Mutating a minibinder against an Opitutaceae acyloxyacyl hydrolase

The starting design is an 84-residue minibinder with two helices, modelled against the strands and loops of an acyloxyacyl hydrolase from Opitutaceae.

Target sequence, possibly one domain of the protein: MQFFYRTVILGFALTAALRAADEVEVPPWSIGTISTETGMLWQIGTGTPLSYRLVPTQIAWRSGAIVSHAFANGSRVVLRHRFGLIGTWVQQGPESFYAGLTASPSIEWWDKSGTWALYAGSGGGAGVIDSRGVRGGQGQDFTFNWFIRGGVERVVSRNYTVTAGILYQHMSNGGQTDPNPGIDALGFTLGVSRSY

Starting design: QRDFFSFFDFMNPALDLLINLAPRYHHHHHHHHHHHPSPHHNTDPEDLKFILKLLKAIKKQFSKNRKFLERLQRLARRRRRRRR

Backbone model:
């Protein structure tokens, strides 16, 4: 299944690249988007006795710009709402998965052509990790998360952008169970967004 | 509890500091209104208005997010106590 989706996605991406960014007629920040992102995160720090490697996957919605400003050089900064549905595979670690929801502001700095942006975002949410009974784990399934993300976004066709960036994610039980070791992980993400 | 929510405890004061500092930079350099069609002059006061609006909007979103997560924490603590 993943191989089939990769082939379809590559076909669309190749077609979109041939049409170039100079065909962007609707500013990418003016309407809502649906995104999918995936990547890899590696545990950092020593807050947990366990060792983790995570495959984050997220479906996210962004609103159209709720705050926007064009600077004299033609660049533009925008703010959007971003809500995410997370499904993360625990590739290394005793748990199997994390499933959760996030909410955040998403800040984007678009160049004058409307082709490239830098993005940054941070926020938090809640979810579940199958950690009940895991020695050295979270002590319960319910968790909170917060994160910092940042990277680049590029228009590849009229309604599509791609992203590449970094993600730091913290997950913990919020002090509801003692101990609260927490999981801190850092890595990269790649994503595709479609305007609707 | 304290470790997770400390993110929000840091972010709100940091945003307040930035919001309060922005008028000091504006007052120091630009009381003037520019009527000249120069890109640099034409953007300075509107740039500051935007930055303040942006910081306030971000702070509002973090406040709403924190309040929602605090409600979830209280709900989860009540369910945990009922099981025990």

All structures and outcomes here are computed, with each sequence change judged from a predicted interface and nothing measured.

The binder's second helix makes most of the contact. Its F50 lies across target V67, S68, H69, F71 and V77, while its D47 hydrogen-bonds to target H69. Binder L54, I58, Q61 and F62 cover the strands around target L79 and P105. Further along, binder N65 and L69 meet the stretch around target G124, and binder Q73, R77 and R80 reach the loop bearing target Q176. From the first helix, binder F4 and F7 rest against target W146.

Each round mutates the current lead, which at first is the starting design.

1. Up, down, or flat: predicted binding after P45→L/Q61→E/F62→H?

Prediction: Flat, so the lead stays. Binder position 45 has no lasting contact either way. E61 keeps glutamine's contact with target P105 but loses H81, and binder I58 slips off P105. F62 lay against target P105 and S122, whereas H62 hydrogen-bonds to the side chain and backbone of S122. The new polar contacts may offset the lost packing.

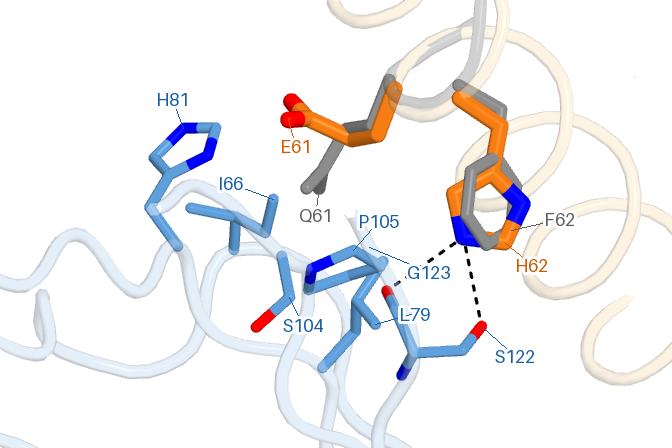
Q61→E and F62→H near target H81, P105 and S122, with old side chains in gray, new ones in orange and target residues in blue. Each close-up shows one of several predicted models, with close polar atoms joined by dashes; the text counts only contacts that most of the models share.

2. Does the K53→R/L54→F/R77→P variant lose predicted affinity for the target?

Prediction: Yes, affinity is lost, and the variant is set aside. Binder F54 reaches beyond leucine's partner, target L79, to V67, V77, V78 and I107, but R53 only grazes the V67 that lysine rested on. P77 gives up arginine's contact with target Q176, and binder R80 loses hydrogen bonds to that loop. Proline may distort the helix here, though its effect is not isolated.

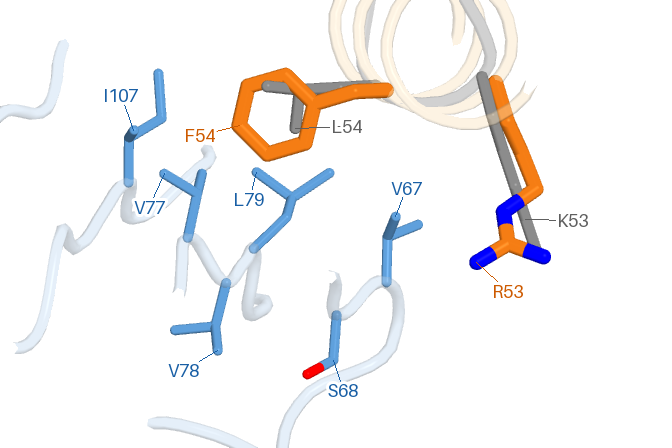
L54→F and K53→R beside target V67, V77, L79 and I107.

3. How does predicted binding shift, if at all, with R2→N/F7→V/L69→E?

Prediction: It shifts sharply downward, and the lead is kept. The variant cannot be placed reliably, so only the old contacts offer clues. Binder R2 had no stable partner, F7 lay against target W146, and L69 covered target G124, G125 and F144. Valine removes an aromatic ring, and glutamate brings charge to a nonpolar patch. Either could be costly.

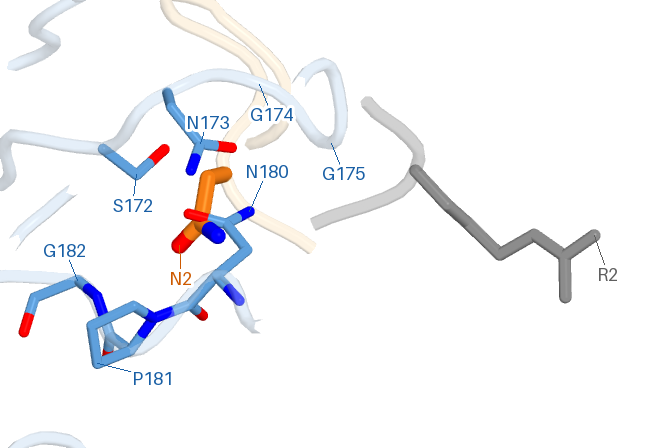
R2→N, overlaid on the lead's pose, near target N173, G174 and N180.

4. Does L69→Y/L72→R/Q73→K reduce the binder's predicted affinity for the target?

Prediction: Yes, it reduces it greatly, leaving no dependable pose and the same lead. All three binder positions sat near target F144: L69 against it, L72 just brushing it, and Q73 touching it while hydrogen-bonding to target G174 and Q176. A bulky ring and two long, positive side chains may crowd this area or disrupt its hydrogen bonds.

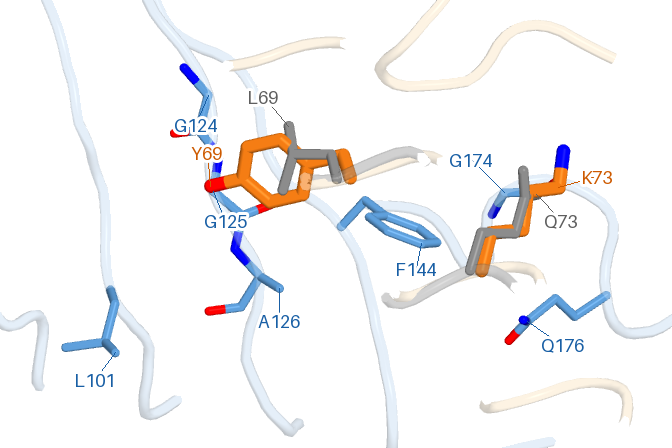
L69→Y and Q73→K, overlaid on the lead's pose, with target G124, F144 and Q176.

5. Does Q1→N/F7→I/F50→M improve predicted complementarity with the target?

Prediction: No, binding worsens greatly, and the mutations are dropped. The model finds no convincing placement. Binder Q1 only skimmed target N180, but F7 met target W146 and F50 spanned the patch from target V67 to V77. Both replacements remain hydrophobic, so the flat shape of one or both rings may matter.

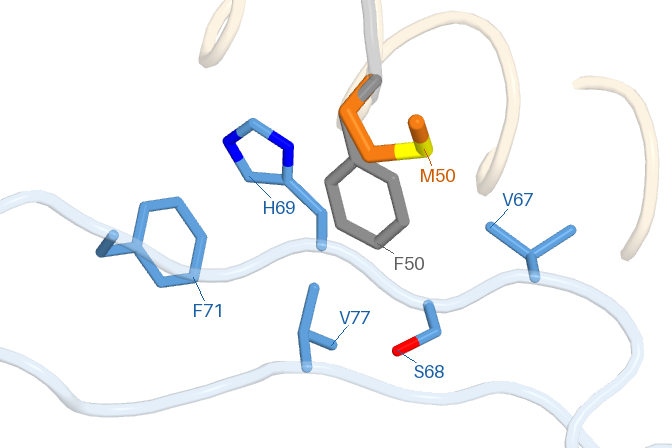
F50→M among target V67, H69, F71 and V77.

6. Up, down, or flat: predicted binding after F4→I/F62→Y/L69→R?

Prediction: Down by a wide margin, so nothing carries forward. With the new pose uncertain, the cause is too. Binder F4 lay along target F144, N145 and W146, and F62 against target P105 and S122. Isoleucine removes a ring and tyrosine adds a hydroxyl. Arginine at binder 69 again puts a large, charged group where leucine faced the target's glycines, a plausible poor fit.

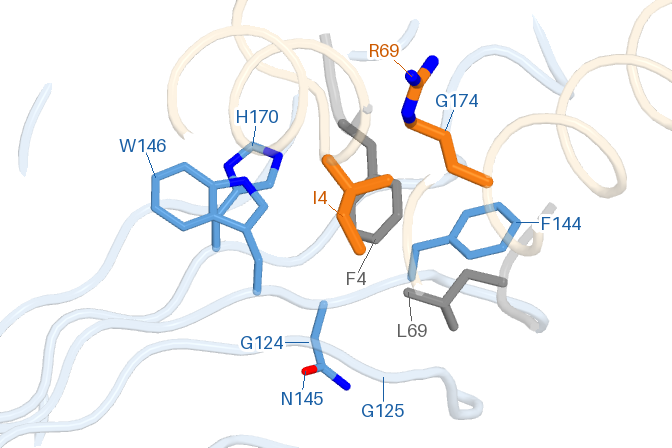
F4→I and L69→R near target G124, G125, F144 and W146.

7. Does the T43→E/Q61→E/R80→N variant lose predicted affinity for the target?

Prediction: No, affinity is roughly preserved, and the lead stands. Binder loop position 43 stays clear of the target. E61 again keeps target P105 and loses H81. The shorter N80 gives up arginine's hydrogen bonds to target Q140, Q176 and T177, while binder N65 gains packing against target G124. The arginine's bonds appear dispensable, at least in this combination.

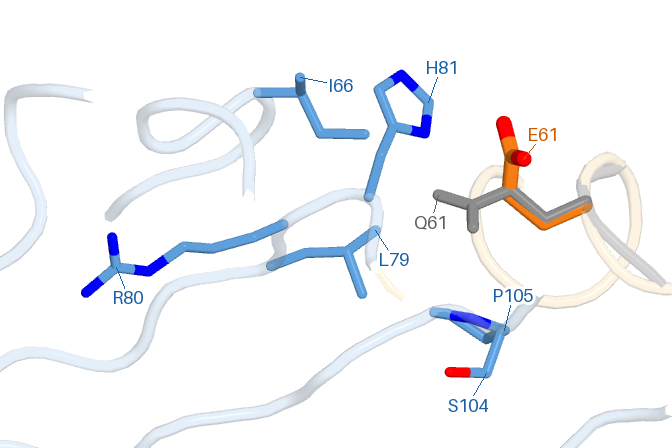
Q61→E beside target L79, H81 and P105.

8. How does predicted binding shift, if at all, with F4→M/H40→N/L69→I?

Prediction: It shifts downward, and the variant is discarded. Binder loop position 40 has no regular partner before or after. M4 keeps target W146 and gains G124, but leaves F144 and N145. I69 keeps target G125 and F144 but leaves G124, and binder N65 loses its hydrogen bond to that glycine. New contacts from binder R2 and D3 to target H170 and G174 apparently do not compensate.

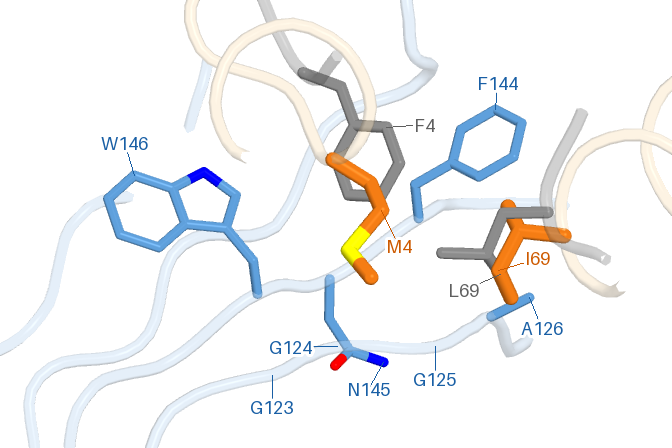
F4→M and L69→I around target G124, F144 and W146.

9. Does E46→D/F50→W/Q73→E reduce the binder's predicted affinity for the target?

Prediction: Yes, it reduces it steeply, and the lead is unchanged. No trustworthy pose emerges. Binder E46 was only marginally in touch with target H69, making the other mutations likelier causes. Tryptophan may be too large for F50's site by target H69 and F71. Glutamate removes the amide of binder Q73, which could donate a hydrogen bond to the backbone of target G174.

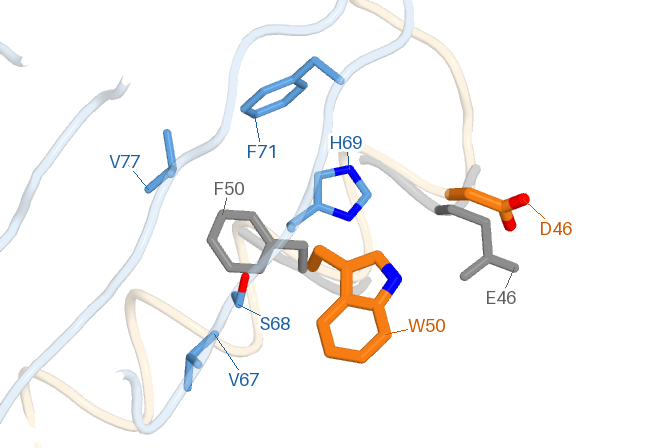
F50→W and E46→D beside target V67, H69 and F71.

10. Does K53→P/A76→L/R83→W improve predicted complementarity with the target?

Prediction: No, binding becomes much worse, and the variant, which has no reliable placement, is dropped. Binder K53 rested on target V67, A76 met target F142, and R83 sat near the likewise positive target R132. Tryptophan would remove that repulsion, but leucine adds bulk, and proline could kink the helix beside binder F50 and L54. Proline is a reasonable but unproven suspect.

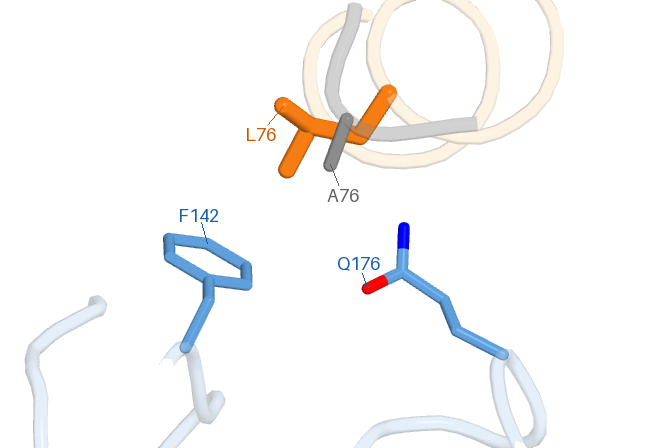
A76→L next to target F142 and Q176.

11. Up, down, or flat: predicted binding after Q73→D/A76→Q/R80→N?

Prediction: Up, and this variant becomes the current lead. Binder D73 keeps target F144 and the backbone hydrogen bond to Q176, and adds another bond to Q176. The bond to target G174 passes from position 73 to binder R77. Q76 retains alanine's contact with target F142 and also reaches Q176, while N80 keeps only the bond to target Q140. A better polar fit around the loop may explain the gain. Glutamate at 73 belonged to a much poorer variant, so length may matter as well as charge, although the accompanying mutations differed.

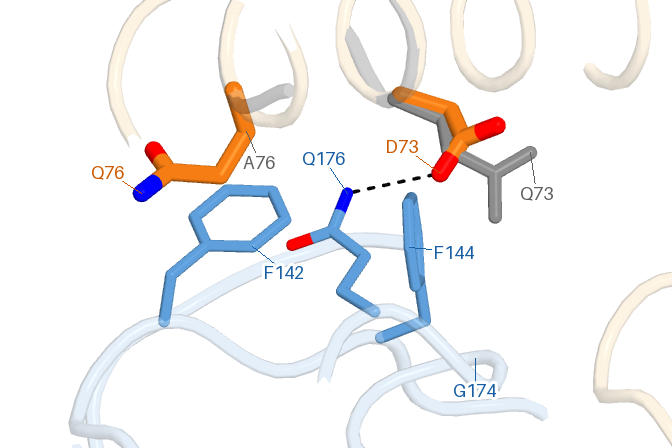
Q73→D and A76→Q with target F142, F144, G174 and Q176.

12. Does the D3→N/D47→R/R77→A variant lose predicted affinity for the target?

Prediction: Yes, affinity is lost, so the round 11 design remains the lead. Binder N3 loses aspartate's faint contact with target G174. R47 still touches target F71 but no longer hydrogen-bonds to H69, and binder F50 comes off F71. A77 cannot make arginine's bond to target G174 and scarcely reaches Q176. Losses at both ends of the helix could contribute.

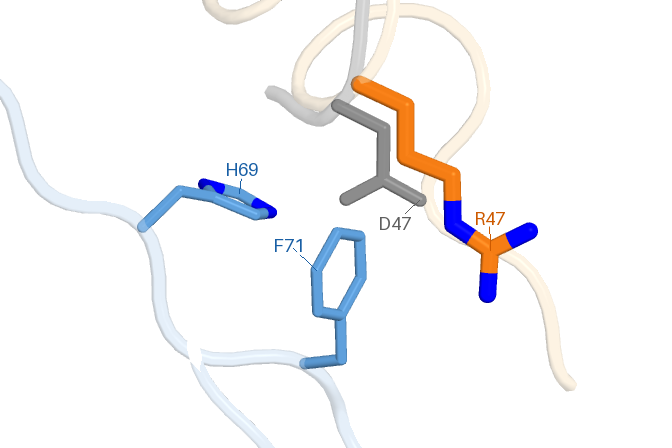
D47→R beside target H69 and F71.

13. How does predicted binding shift, if at all, with Q61→E/N65→I/L69→G?

Prediction: It shifts strongly upward, and all three mutations join the lead. Binder E61 keeps the contacts with target H81 and P105, including a hydrogen bond to H81 that Q61 makes in the round 11 design. I65 replaces asparagine's bonds to the backbone of target A103 and G124 with nonpolar packing. G69 leaves the target's glycines and only brushes F144.

The first helix also settles differently. Binder F4 trades target N145 and W146 for G124, binder F8 meets target G123, and the backbone of binder R2 bonds to target W146. Removing leucine may make room for this, which would fit the poorer results with larger residues at 69, but no variant separates G69 from I65.

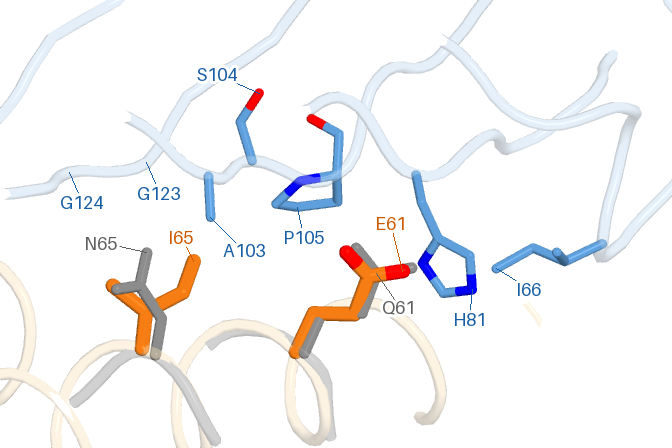
Q61→E and N65→I against target H81, A103, P105 and G124.

14. Does K53→N/A57→G/F62→M reduce the binder's predicted affinity for the target?

Prediction: No, it leaves it about as is, and the round 13 design stays. Binder N53 retains only a light touch on target V67, and G57 loses little because alanine hardly reached target V67 and L79. M62 covers target P105 and S122 as phenylalanine did, suggesting that a ring is optional there. Binder R77 loses its bond to target G174 without evident cost.

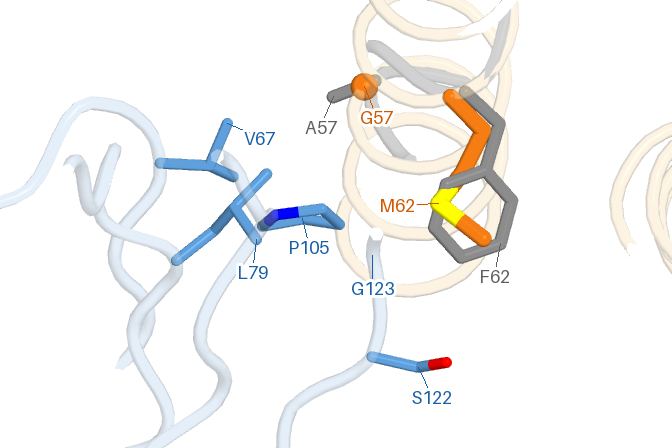
F62→M and A57→G near target V67, L79, P105 and S122.

15. Does H35→R/D47→N/K53→R improve predicted complementarity with the target?

Prediction: No, binding is essentially unchanged, and the lead holds. Binder loop position 35 remains out of steady reach of the target. N47 preserves aspartate's hydrogen bond to target H69 and its contact with F71, so a short polar group seems sufficient without the charge. R53 rests on target V67 just as lysine did.

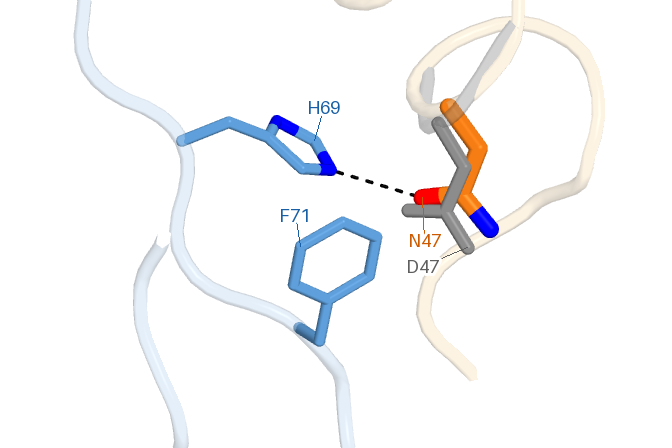
D47→N beside target H69 and F71.

The best design overall comes from round 13 and carries Q61→E/N65→I/L69→G/Q73→D/A76→Q/R80→N. Its interface is modelled with confidence, and its predicted binding is far better than the starting design's.

Final design: QRDFFSFFDFMNPALDLLINLAPRYHHHHHHHHHHHPSPHHNTDPEDLKFILKLLKAIKKEFSKIRKFGERLDRLQRRRNRRRR

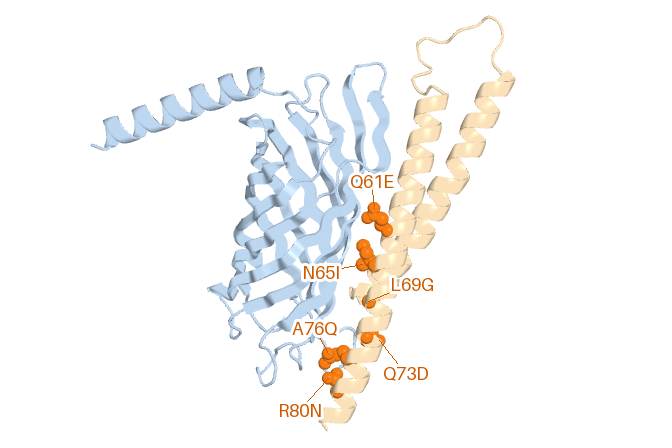
The whole final complex, with the target in pale blue, the binder in pale orange and side chains that differ from the start as orange spheres.

What the predictions favor against this target is nonpolar cover for its strands, with polar contacts at either end. Because mutations came in groups, each preference is an inference. Binder F50, L54 and I58 cover the target from V67 and F71 across to L79 and I107, next to a short hydrogen-bonding aspartate or asparagine at binder 47 for target H69. Binder E61 bonds to target H81, and position 62 tolerates phenylalanine, methionine or histidine.

Over the target's glycine-rich strand, the favored pairing is isoleucine at binder 65 and glycine at 69, with the first helix's phenylalanines meeting target G123, G124, F144 and W146. Around target Q176 and Q140, the predictions favor the polar binder set D73, Q76, R77 and N80. They argue against bulky or charged residues at binder 69, arginine at 47, prolines within the second helix, and replacing binder F4, F7 or F50.